# Reading a nanobody interface, mutation by mutation

A lone histidine sits among the many aromatic side chains of a site on bacterial cyclopropane-fatty-acyl-phospholipid synthase. This enzyme is our target, and the binder is a 121-residue nanobody. All structures and binding effects here are computed, not measured.

Target sequence: MGNDLFSRMLDPFMQYSCAYWKDADNLESAQQAKLKMICEKLQLKPGMRVLDIGCGWGGLAHYMASNYDVSVVGVTISAEQQKMAQERCEGLDVTILLQDYRDLNDQFDRIVSVGMFEHVGPKNYDTYFAVVDRNLKPEGIFLLHTIGSKKTDLNVDPWINKYIFPNGCLPSVRQIAQSSEPHFVMEDWHNFGADYDTTLMAWYERFLAAWPEIADNYSERFKRMFTYYLNACAGAFRARDIQLWQVVFSRGVENGLRVAR

Starting nanobody: DVQLVESGGGLVQAGGSLRLSCAASGFTPLTLKDYWGRQAPGKGREWVSDISADGDGTYYASSVKGRFTISRDNAKNTLYLQMNNLKPEDTALYYCVKEELFLLTQPRDVWGQGTQVTVSS

In silico complex, binder last:
């Protein structure tokens, strides 16, 4: 299976996204802190229905259902992810749908999207927020966790663009503000992009340590390219060319919303 | 965008052989794994065989081990599956698949359109 690399490089919840290092000194605790912070920002309460757009291998869905007594619907367009996420969440109130998020027409108390918005593309940002608006109850909270660019239409590293993110464009503050304004009040904008430098370097150390056990499945050329990939991304966050954002949206909560950090 | 085109399928009697090919064209992002999968009528997708980037590591589902051989030609960007001693239960639509990195998100599978293999008894 394709998980031999990621199962060794990532944390036990298979979080291929930025960890939160404020009070953590290792990858596992930093990823747990990120998961906990998401749940606190969403203000999860027992009995809520939660939509996880782009649920990946199901780590967040598992965490929410097991720790907060919520029911979770996760969506992915990958059959392998759907199978693995459903297996991870066996016994929990979690349903993983193999479905395009644009086809959803339901009502959720909370919506979360982690590491998916980067692939939507500027022409589709308006649709993205309209779909979220359609599926969120009036009193609901939406949390968007995404990589962002310091500048609209900033070119990424040419090698990354060629081999990893062809024709990709990371969102800017302006683009998110423009597409979300018709639908939501922006309650919080948390930038912790420096933590992605730390996260990527931790992944790199774990990748190197694991390499002897997985080398037969890859090539030395792959090792050099993957090394460049992780370090180029870390450098971009370190240089502040790109950032990591958690943005919290509502339709205006009575007495305001105090967002955890 | 990468395009994957399978060929070499067809109708064959049990005990026969076929050789499948998968040509990749267009822009090819960094690939984590290349493999063959299949989908029999009324069944879900099944992993068949995968191969390391250098071609030295090969792995097979137990149902095909000893009968199928995966190989690759990196100069031609082509993946092969030699299928010997075919059985009726091997009847399926066969796909080549590339598992690709995508910027700091879950890897994704790119599937070809498939080539039909039908094994008559």
């Amino acid at each position: 299976m394709g998980n031999d690399l990621f199962s060794r490089m990532l944390d036990p919840f298979m979080q291929y996204s930025c960890a939160y290092w404020k009070d953590a000194d290792n990858l596992e605790s930093a990823q747990q802190a990120k998961l906990k912070m998401i749940c606190e920002k969403l203000q999860l309460k027992p009995g809520m229905r939660v939509l996880d757009i782009g649920c990946g291998w199901g780590g967040l869905a598992h965490y929410m259902a097991s720790n907060y007594d919520v029911s979770v619907v996760g969506v992915t367009i990958s059959a392998e992810q759907q199978k693995m996420a459903q297996e991870r969440c066996e016994g929990l109130d979690v349903t993983i749908l193999l479905q395009d998020y644009r086809d959803l027409n339901d009502q959720f108390d909370r919506i979360v999207s982690v590491g998916m918005f980067e692939h939507v593309g500027p022409k589709n940002y308006d649709t993205y927020f309209a779909v979220v608006d359609r599926n969120l109850k009036p009193e609901g909270i939406f949390l968007l966790h995404t990589i962002g660019s310091k500048k609209t239409d900033l070119n990424v590293d040419p090698w990354i663009n060629k081999y990893i993110f062809p024709n990709g464009c990371l969102p800017s503050v302006r683009q998110i503000a423009q597409s979300s304004e018709p639908h939501f009040v922006m309650e919080d904008w948390h930038n912790f992009g420096a933590d992605y430098d730390t996260t990527l370097m931790a992944w790199y150390e774990r990748f190197l340590a694991a390499w002897p056990e997985i080398a037969d499945n890859y090539s030395e050329r792959f090792k050099r390219m993957f090394t460049y990939y992780l370090n180029a991304c870390a450098g971009a966050f370190r240089a502040r060319d790109i950032q990591l954002w958690q943005v919290v949206f509502s339709r205006g909560v009575e007495n305001g919303l105090r967002v955890a950090r | 965008d990468v395009q994957l085109v399978e060929s070499g399928g067809g109708l064959v009697q049990a005990g026969g052989s076929l050789r499948l090919s998968c040509a990749a064209s267009g822009f090819t992002p960094l690939t984590l794994k290349d493999y063959w999968g299949r989908q029999a009528p009324g069944k879900g997708r099944e992993w068949v065989s995968d191969i390391s980037a250098d071609g030295d590591g090969t792995y097979y589902a137990s149902s095909v081990k000893g009968r199928f051989t995966i190989s690759r030609d990196n100069a031609k960007n082509t993946l092969y599956l030699q299928m010997n001693n075919l059985k009726p239960e091997d009847t399926a639509l066969y796909y080549c698949v590339k598992e690709e990195l995508f910027l700091l998100t879950q890897p994704r599978d790119v599937w070809g359109q498939g080539t039909q293999v039908t094994v008559s008894s």

Numbering runs sequentially along each chain, without an antibody scheme. Of the binder's three binding loops, CDR1 lies against the target's Phe6, Tyr163 and Phe222, and CDR2 meets its Asn217 and Tyr218. CDR3 reaches the target's His119 and a group of nonpolar side chains around Tyr229.

## 1. F27Q + F102H

F27Q + F102H — predicted call: far worse than the start. The binder's Phe27 in CDR1 rests on target Lys162, Tyr163 and Pro166, while its Phe102 in CDR3 touches target His119. With both replaced, no reliable pose emerges. The more polar side chains probably sacrifice useful packing, though neither can be blamed individually.

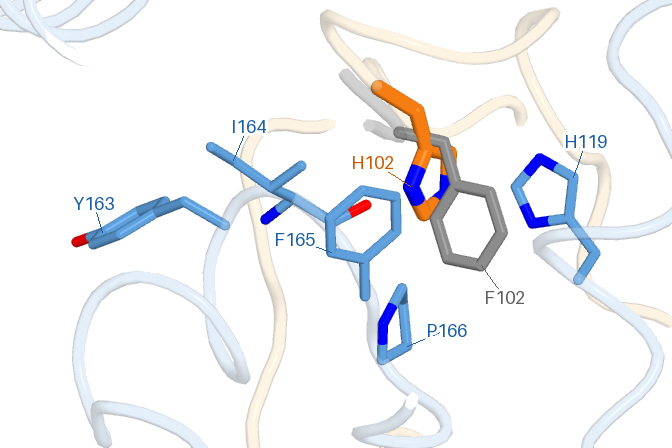
F102H near target His119 and Phe165, with the old side chain gray, the new one orange and target residues blue. Throughout, dashed lines are the polar contacts of just the one model drawn; a bond that most other predictions lack is treated as absent in the text.

## 2. E99Q

E99Q likely favors complex formation, according to the prediction. Glu99 in CDR3 holds a negative charge near target Glu80, whereas neutral Gln99 only grazes target Gly2 and Glu80. Easing that repulsion may help in this particular setting, even though binder Tyr59 loses its hydrogen bond to target Asn217. The mutation is carried forward.

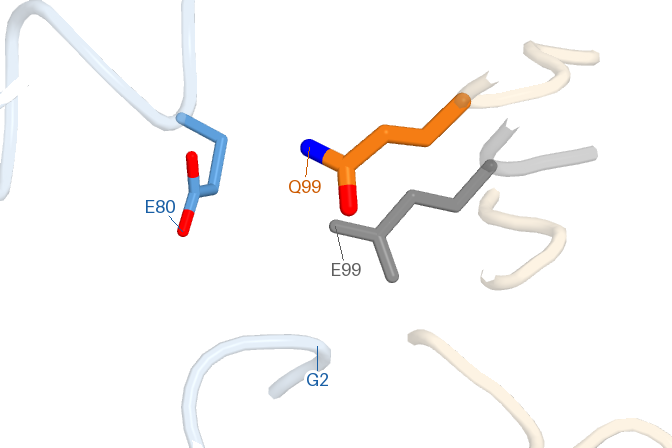
E99Q beside target Gly2 and Glu80.

## 3. L104D

Here L104D lowers predicted binding. Leu104 in CDR3 nestles among target Ile147, Tyr196, Leu200, Tyr229, Cys233 and Phe237. Aspartate keeps only the first two of these partners and approaches the like charge of target Glu118, and the pose shifts. This greasy pocket appears poorly suited to a carboxylate, so leucine stays.

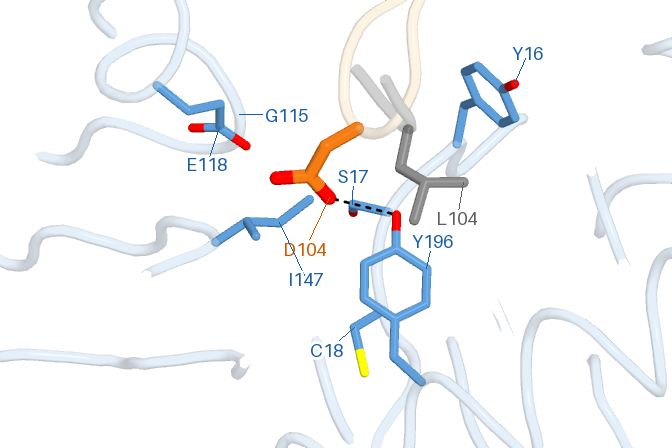
L104D with target Glu118, Ile147 and Tyr196.

## 4. L32N + L103Q + T105L

L32N + L103Q + T105L is a large loss for modelled binding. In the best design so far, Leu32 in CDR1 contacts target Phe6 and Phe222. In CDR3, Leu103 contacts target Phe165 and Leu170, and Thr105 hydrogen-bonds to target His119. The variant has no dependable pose and is dropped. Making two oily contacts polar and removing a hydroxyl could each contribute.

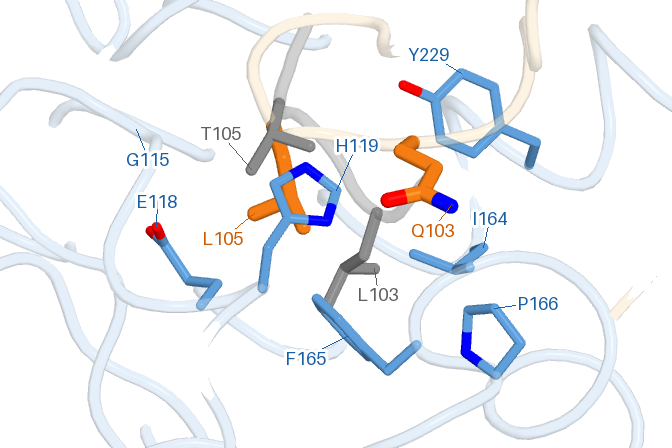
L103Q + T105L near target His119, Ile164 and Phe165.

## 5. Y59N + T105V + Q106M

Y59N + T105V + Q106M — computed call: worse. Position 59 in CDR2 makes little contact before or after. In CDR3, Met106 adds target Trp57 to the existing contact with Gly56, while Val105 keeps threonine's packing but cannot hydrogen-bond to target His119. That missing bond is a plausible cost, although it is not tested alone. None of the three is kept.

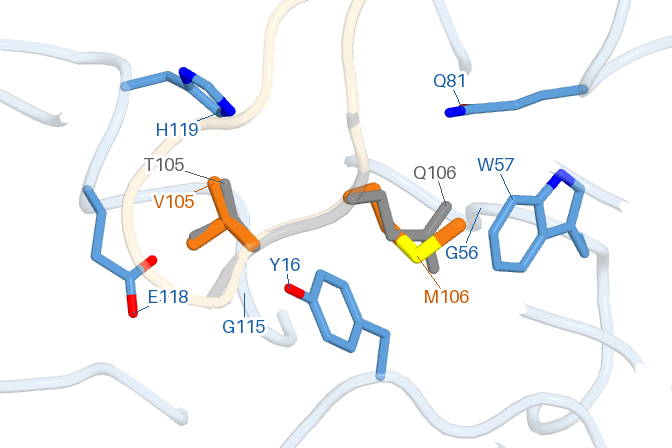
T105V + Q106M with target Gly56, Trp57 and His119.

## 6. S52N + G57K

In the model, S52N + G57K likely favors complex formation. Within CDR2, Ser52 only brushes target Asn217, and Gly57 has no stable partner. Asn52 now lies against Asn217 and hydrogen-bonds to the backbone of target Asp216, while Lys57 forms a salt bridge with that aspartate. Longer polar side chains seem to bring this target loop within reach. Both join E99Q in the best design so far.

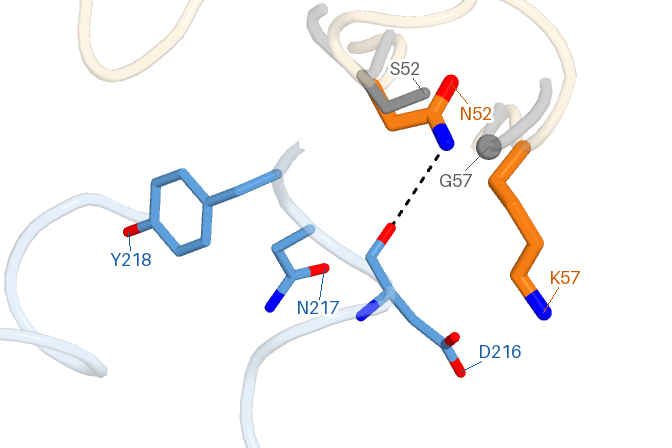
S52N + G57K by target Asp216, Asn217 and Tyr218, with the old binder laid onto the new pose.

## 7. P29L

Here P29L keeps predicted binding about steady. Pro29 in CDR1 skims target Tyr163 and Pro166, and leucine packs against both, plus Ile164. Meanwhile, CDR3 loses backbone hydrogen bonds to target Ile164 and Gln81. The gains and losses may cancel, and the mutation is not carried forward from this trial.

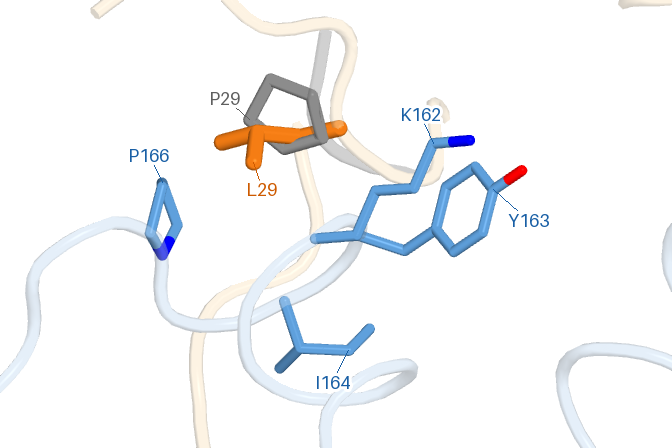
P29L with target Tyr163, Ile164 and Pro166.

## 8. Q99E

Q99E is predicted to be roughly binding-neutral. Binder Gln99 now hydrogen-bonds to the backbone of target Gly2, whereas the restored glutamate just grazes target Asn3. Reversing the mutation of trial 2 thus has no clear cost, suggesting that its value depends on the rest of the design. The best design so far retains Gln99.

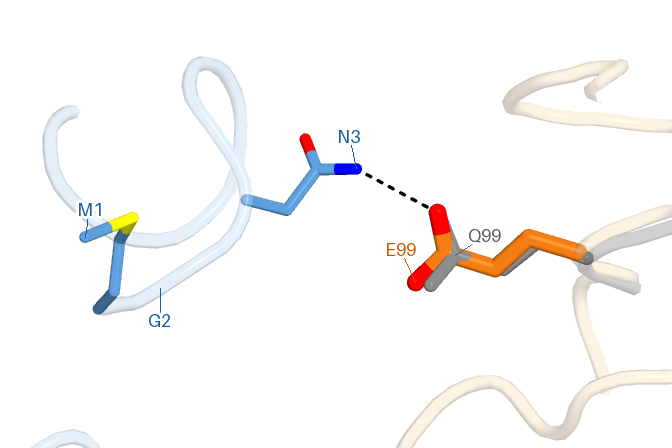
Q99E beside target Met1, Gly2 and Asn3.

## 9. K33F

K33F — predicted call: far worse. Lys33 in CDR1 lies against target Met1, and phenylalanine also reaches Gly2. Elsewhere, however, binder Leu30 loses its backbone hydrogen bond with target Tyr163, binder Lys57 its salt bridge, and binder Leu101 its contact with target Ile164. The rigid ring may unsettle interactions across all three loops. Lysine stays.

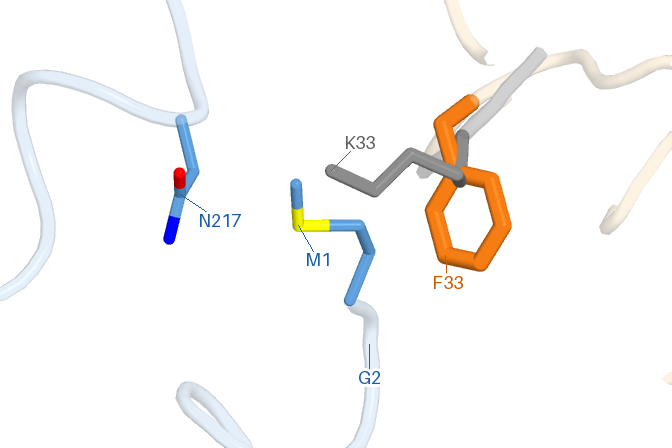
K33F with target Met1, Gly2 and Asn217.

## 10. D54R + Q99E

D54R + Q99E likely leaves modelled complex formation unaffected. In CDR2, Asp54 hardly reaches target Ser219, while Arg54 rests against target Asp216 without a salt bridge. Binder Glu99 gives up glutamine's bond to target Gly2 and sits near the like charge of Glu80. The backbone bond between CDR1 and target Tyr163 also disappears. These effects may offset one another, and the pair is set aside.

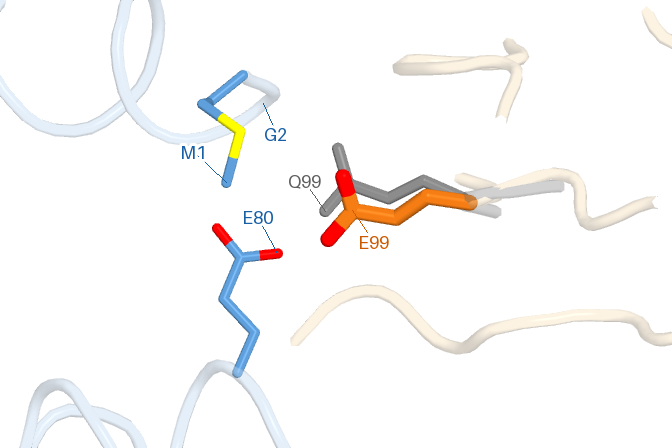
Q99E with target Met1, Gly2 and Glu80.

## 11. Q106L

Here Q106L lowers computed binding. Gln106 in CDR3 touches target Gly56 and Trp57, and leucine adds Tyr16 and Gln81. However, the backbone of binder Leu103 loses hydrogen bonds to target His119 and Ile164, and binder Thr105 switches its bond from target Gly115 to His119. Extra packing apparently fails to repay the disturbance to the loop, so glutamine stays.

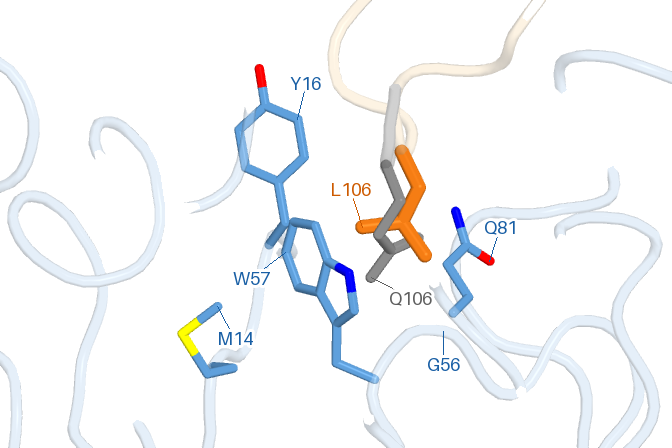
Q106L among target Tyr16, Gly56, Trp57 and Gln81.

## 12. D54R + E100I

D54R + E100I is a predicted gain for binding. Binder position 54 trades a faint contact with target Ser219 for a salt bridge with Asp216. Position 100 in CDR3 has no persistent target contact as either residue, so contacts do not explain its role. Charge pairing may help, but D54R brings no net gain alongside Q99E in trial 10, and neither mutation earns sole credit. Both are carried forward.

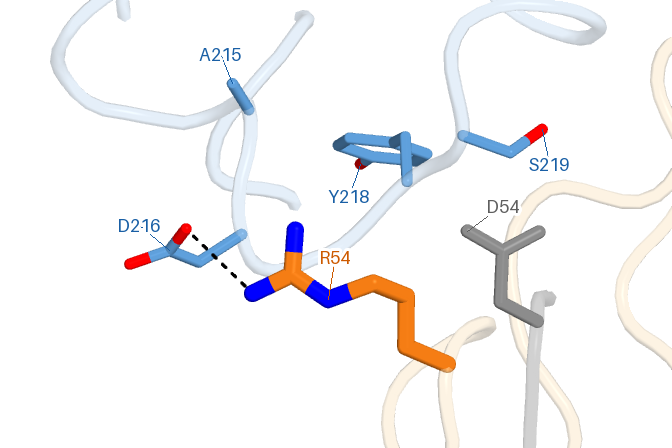
D54R near target Asp216, Tyr218 and Ser219.

## 13. L32E

L32E — modelled call: far worse. Leu32 in CDR1 packs against target Phe6 and Phe222, and with glutamate no trustworthy pose is found. These rings offer a carboxylate little in return for shedding its water, which probably explains the loss. This also makes L32N a credible contributor in trial 4. Leucine stays.

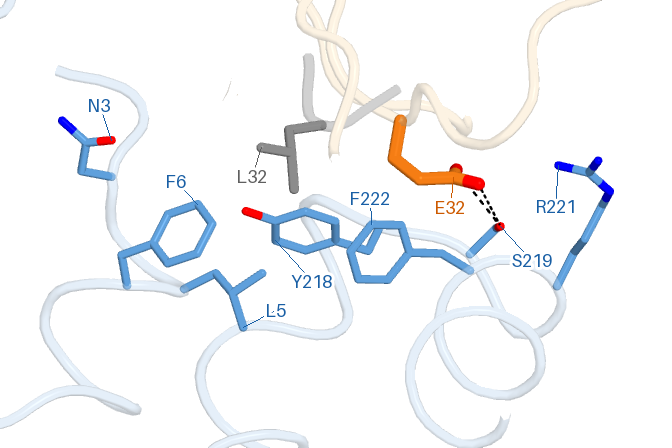
L32E near target Phe6, Tyr218 and Phe222.

## 14. N52L + L103V

N52L + L103V likely disfavors complex formation, by a large predicted margin. Binder Leu52 touches target Met1 and Asn217 but lacks asparagine's hydrogen bond to Asp216. Binder Val103 leaves leucine's partners, target Ile164 and Phe165, for the target helix around Phe226 and Tyr229. CDR1 also loses its backbone bond with target Tyr163 and its packing against Phe6. Either mutation could drive this rearrangement, and both are dropped.

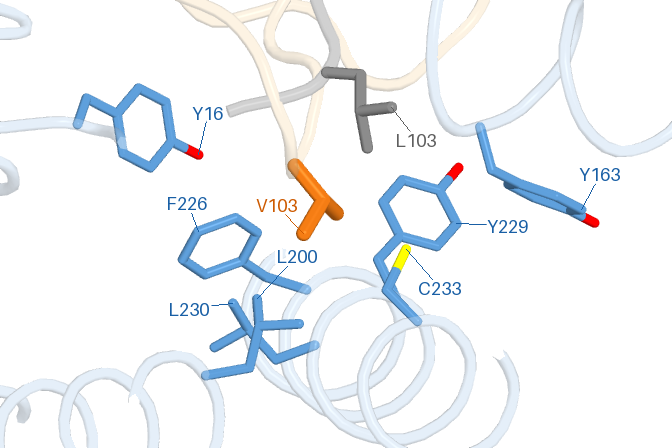
L103V with target Phe226, Tyr229, Leu230 and Cys233, the old binder laid onto the new pose.

## 15. P29L + A53F + Q99E

Here P29L + A53F + Q99E raises predicted binding. Phe53 in CDR2 keeps alanine's backbone bond with target Asn217 and extends its packing from Tyr218 to Asn217 and Ser219. Binder Leu29 settles against target Tyr163 and Pro166, while binder Glu99 exchanges a hydrogen bond to target Glu80 for a close approach of like charges. P29L and Q99E are each neutral in an earlier design, which points toward the broad new ring without proving its role. All three are kept.

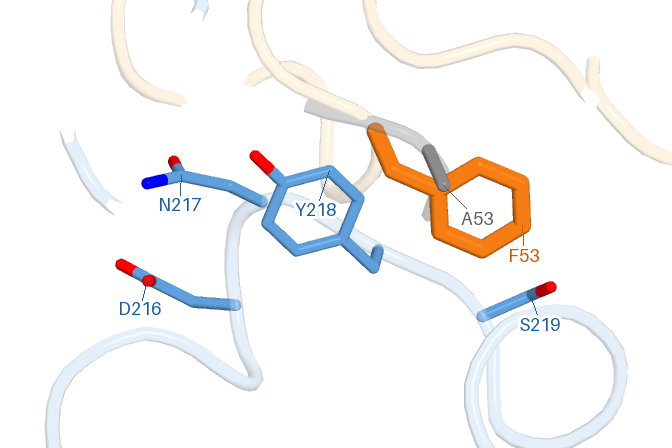
A53F beside target Asn217, Tyr218 and Ser219.

## 16. L32W + L101F + Q106L

L32W + L101F + Q106L is a large loss for computed binding. Binder Trp32 keeps target Phe6 but loses Phe222. In CDR3, Phe101 swaps target Ile164 and Tyr229 for Phe6 and Phe222, and Leu106 adds target Tyr16. The salt bridge from binder Lys57 also breaks. The larger rings may fit poorly, but Q106L is already unfavorable alone, so the cause remains uncertain. None is kept.

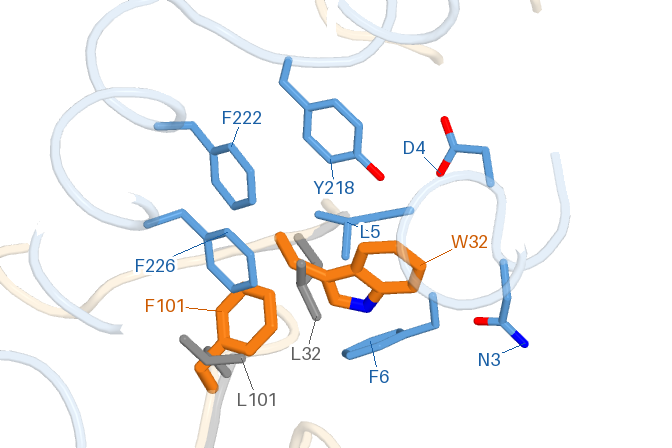
L32W + L101F among target Phe6, Tyr218, Phe222 and Phe226.

## The resulting design

The overall best design comes from trial 15 and is predicted to bind far better than the start, with a confidently modelled interface. It carries P29L + S52N + A53F + D54R + G57K + E100I, with position 99 back at glutamate.

Final nanobody: DVQLVESGGGLVQAGGSLRLSCAASGFTLLTLKDYWGRQAPGKGREWVSDINFRGDKTYYASSVKGRFTISRDNAKNTLYLQMNNLKPEDTALYYCVKEILFLLTQPRDVWGQGTQVTVSS

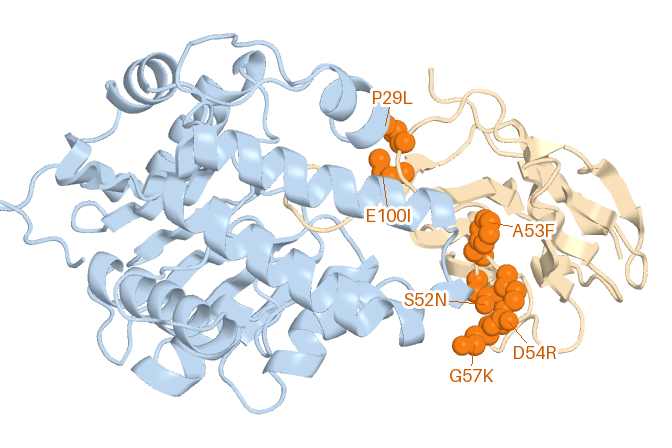
The final complex, with the target pale blue, the binder pale orange and side chains that differ from the start as orange spheres.

## What this target wants

The predictions favor a core of medium-sized nonpolar side chains. Binder Leu30, Leu32, Leu101 and Leu103 cover target Phe6, Ile164, Phe165, Phe222 and Phe226, while binder Leu104 fills the pocket by target Tyr196 and Tyr229. Beside this core, the favored designs retain the binder's Phe27 and Phe102, along with its polar Thr105 and Gln106.

In CDR2, the predictions favor complementing the target loop from Asp216 to Ser219 with a hydrogen-bonding amide at 52, an aromatic ring at 53 and positive charges at 54 and 57, though these gains all come in combinations. Binder position 99 tolerates glutamine or glutamate, depending on context.

The predictions argue against acids at binder positions 32 and 104, phenylalanine at 33 and leucine at 106. Less certainly, they discourage resizing the core leucines. Added packing is best judged by what happens to the hydrogen bonds and salt bridges around it.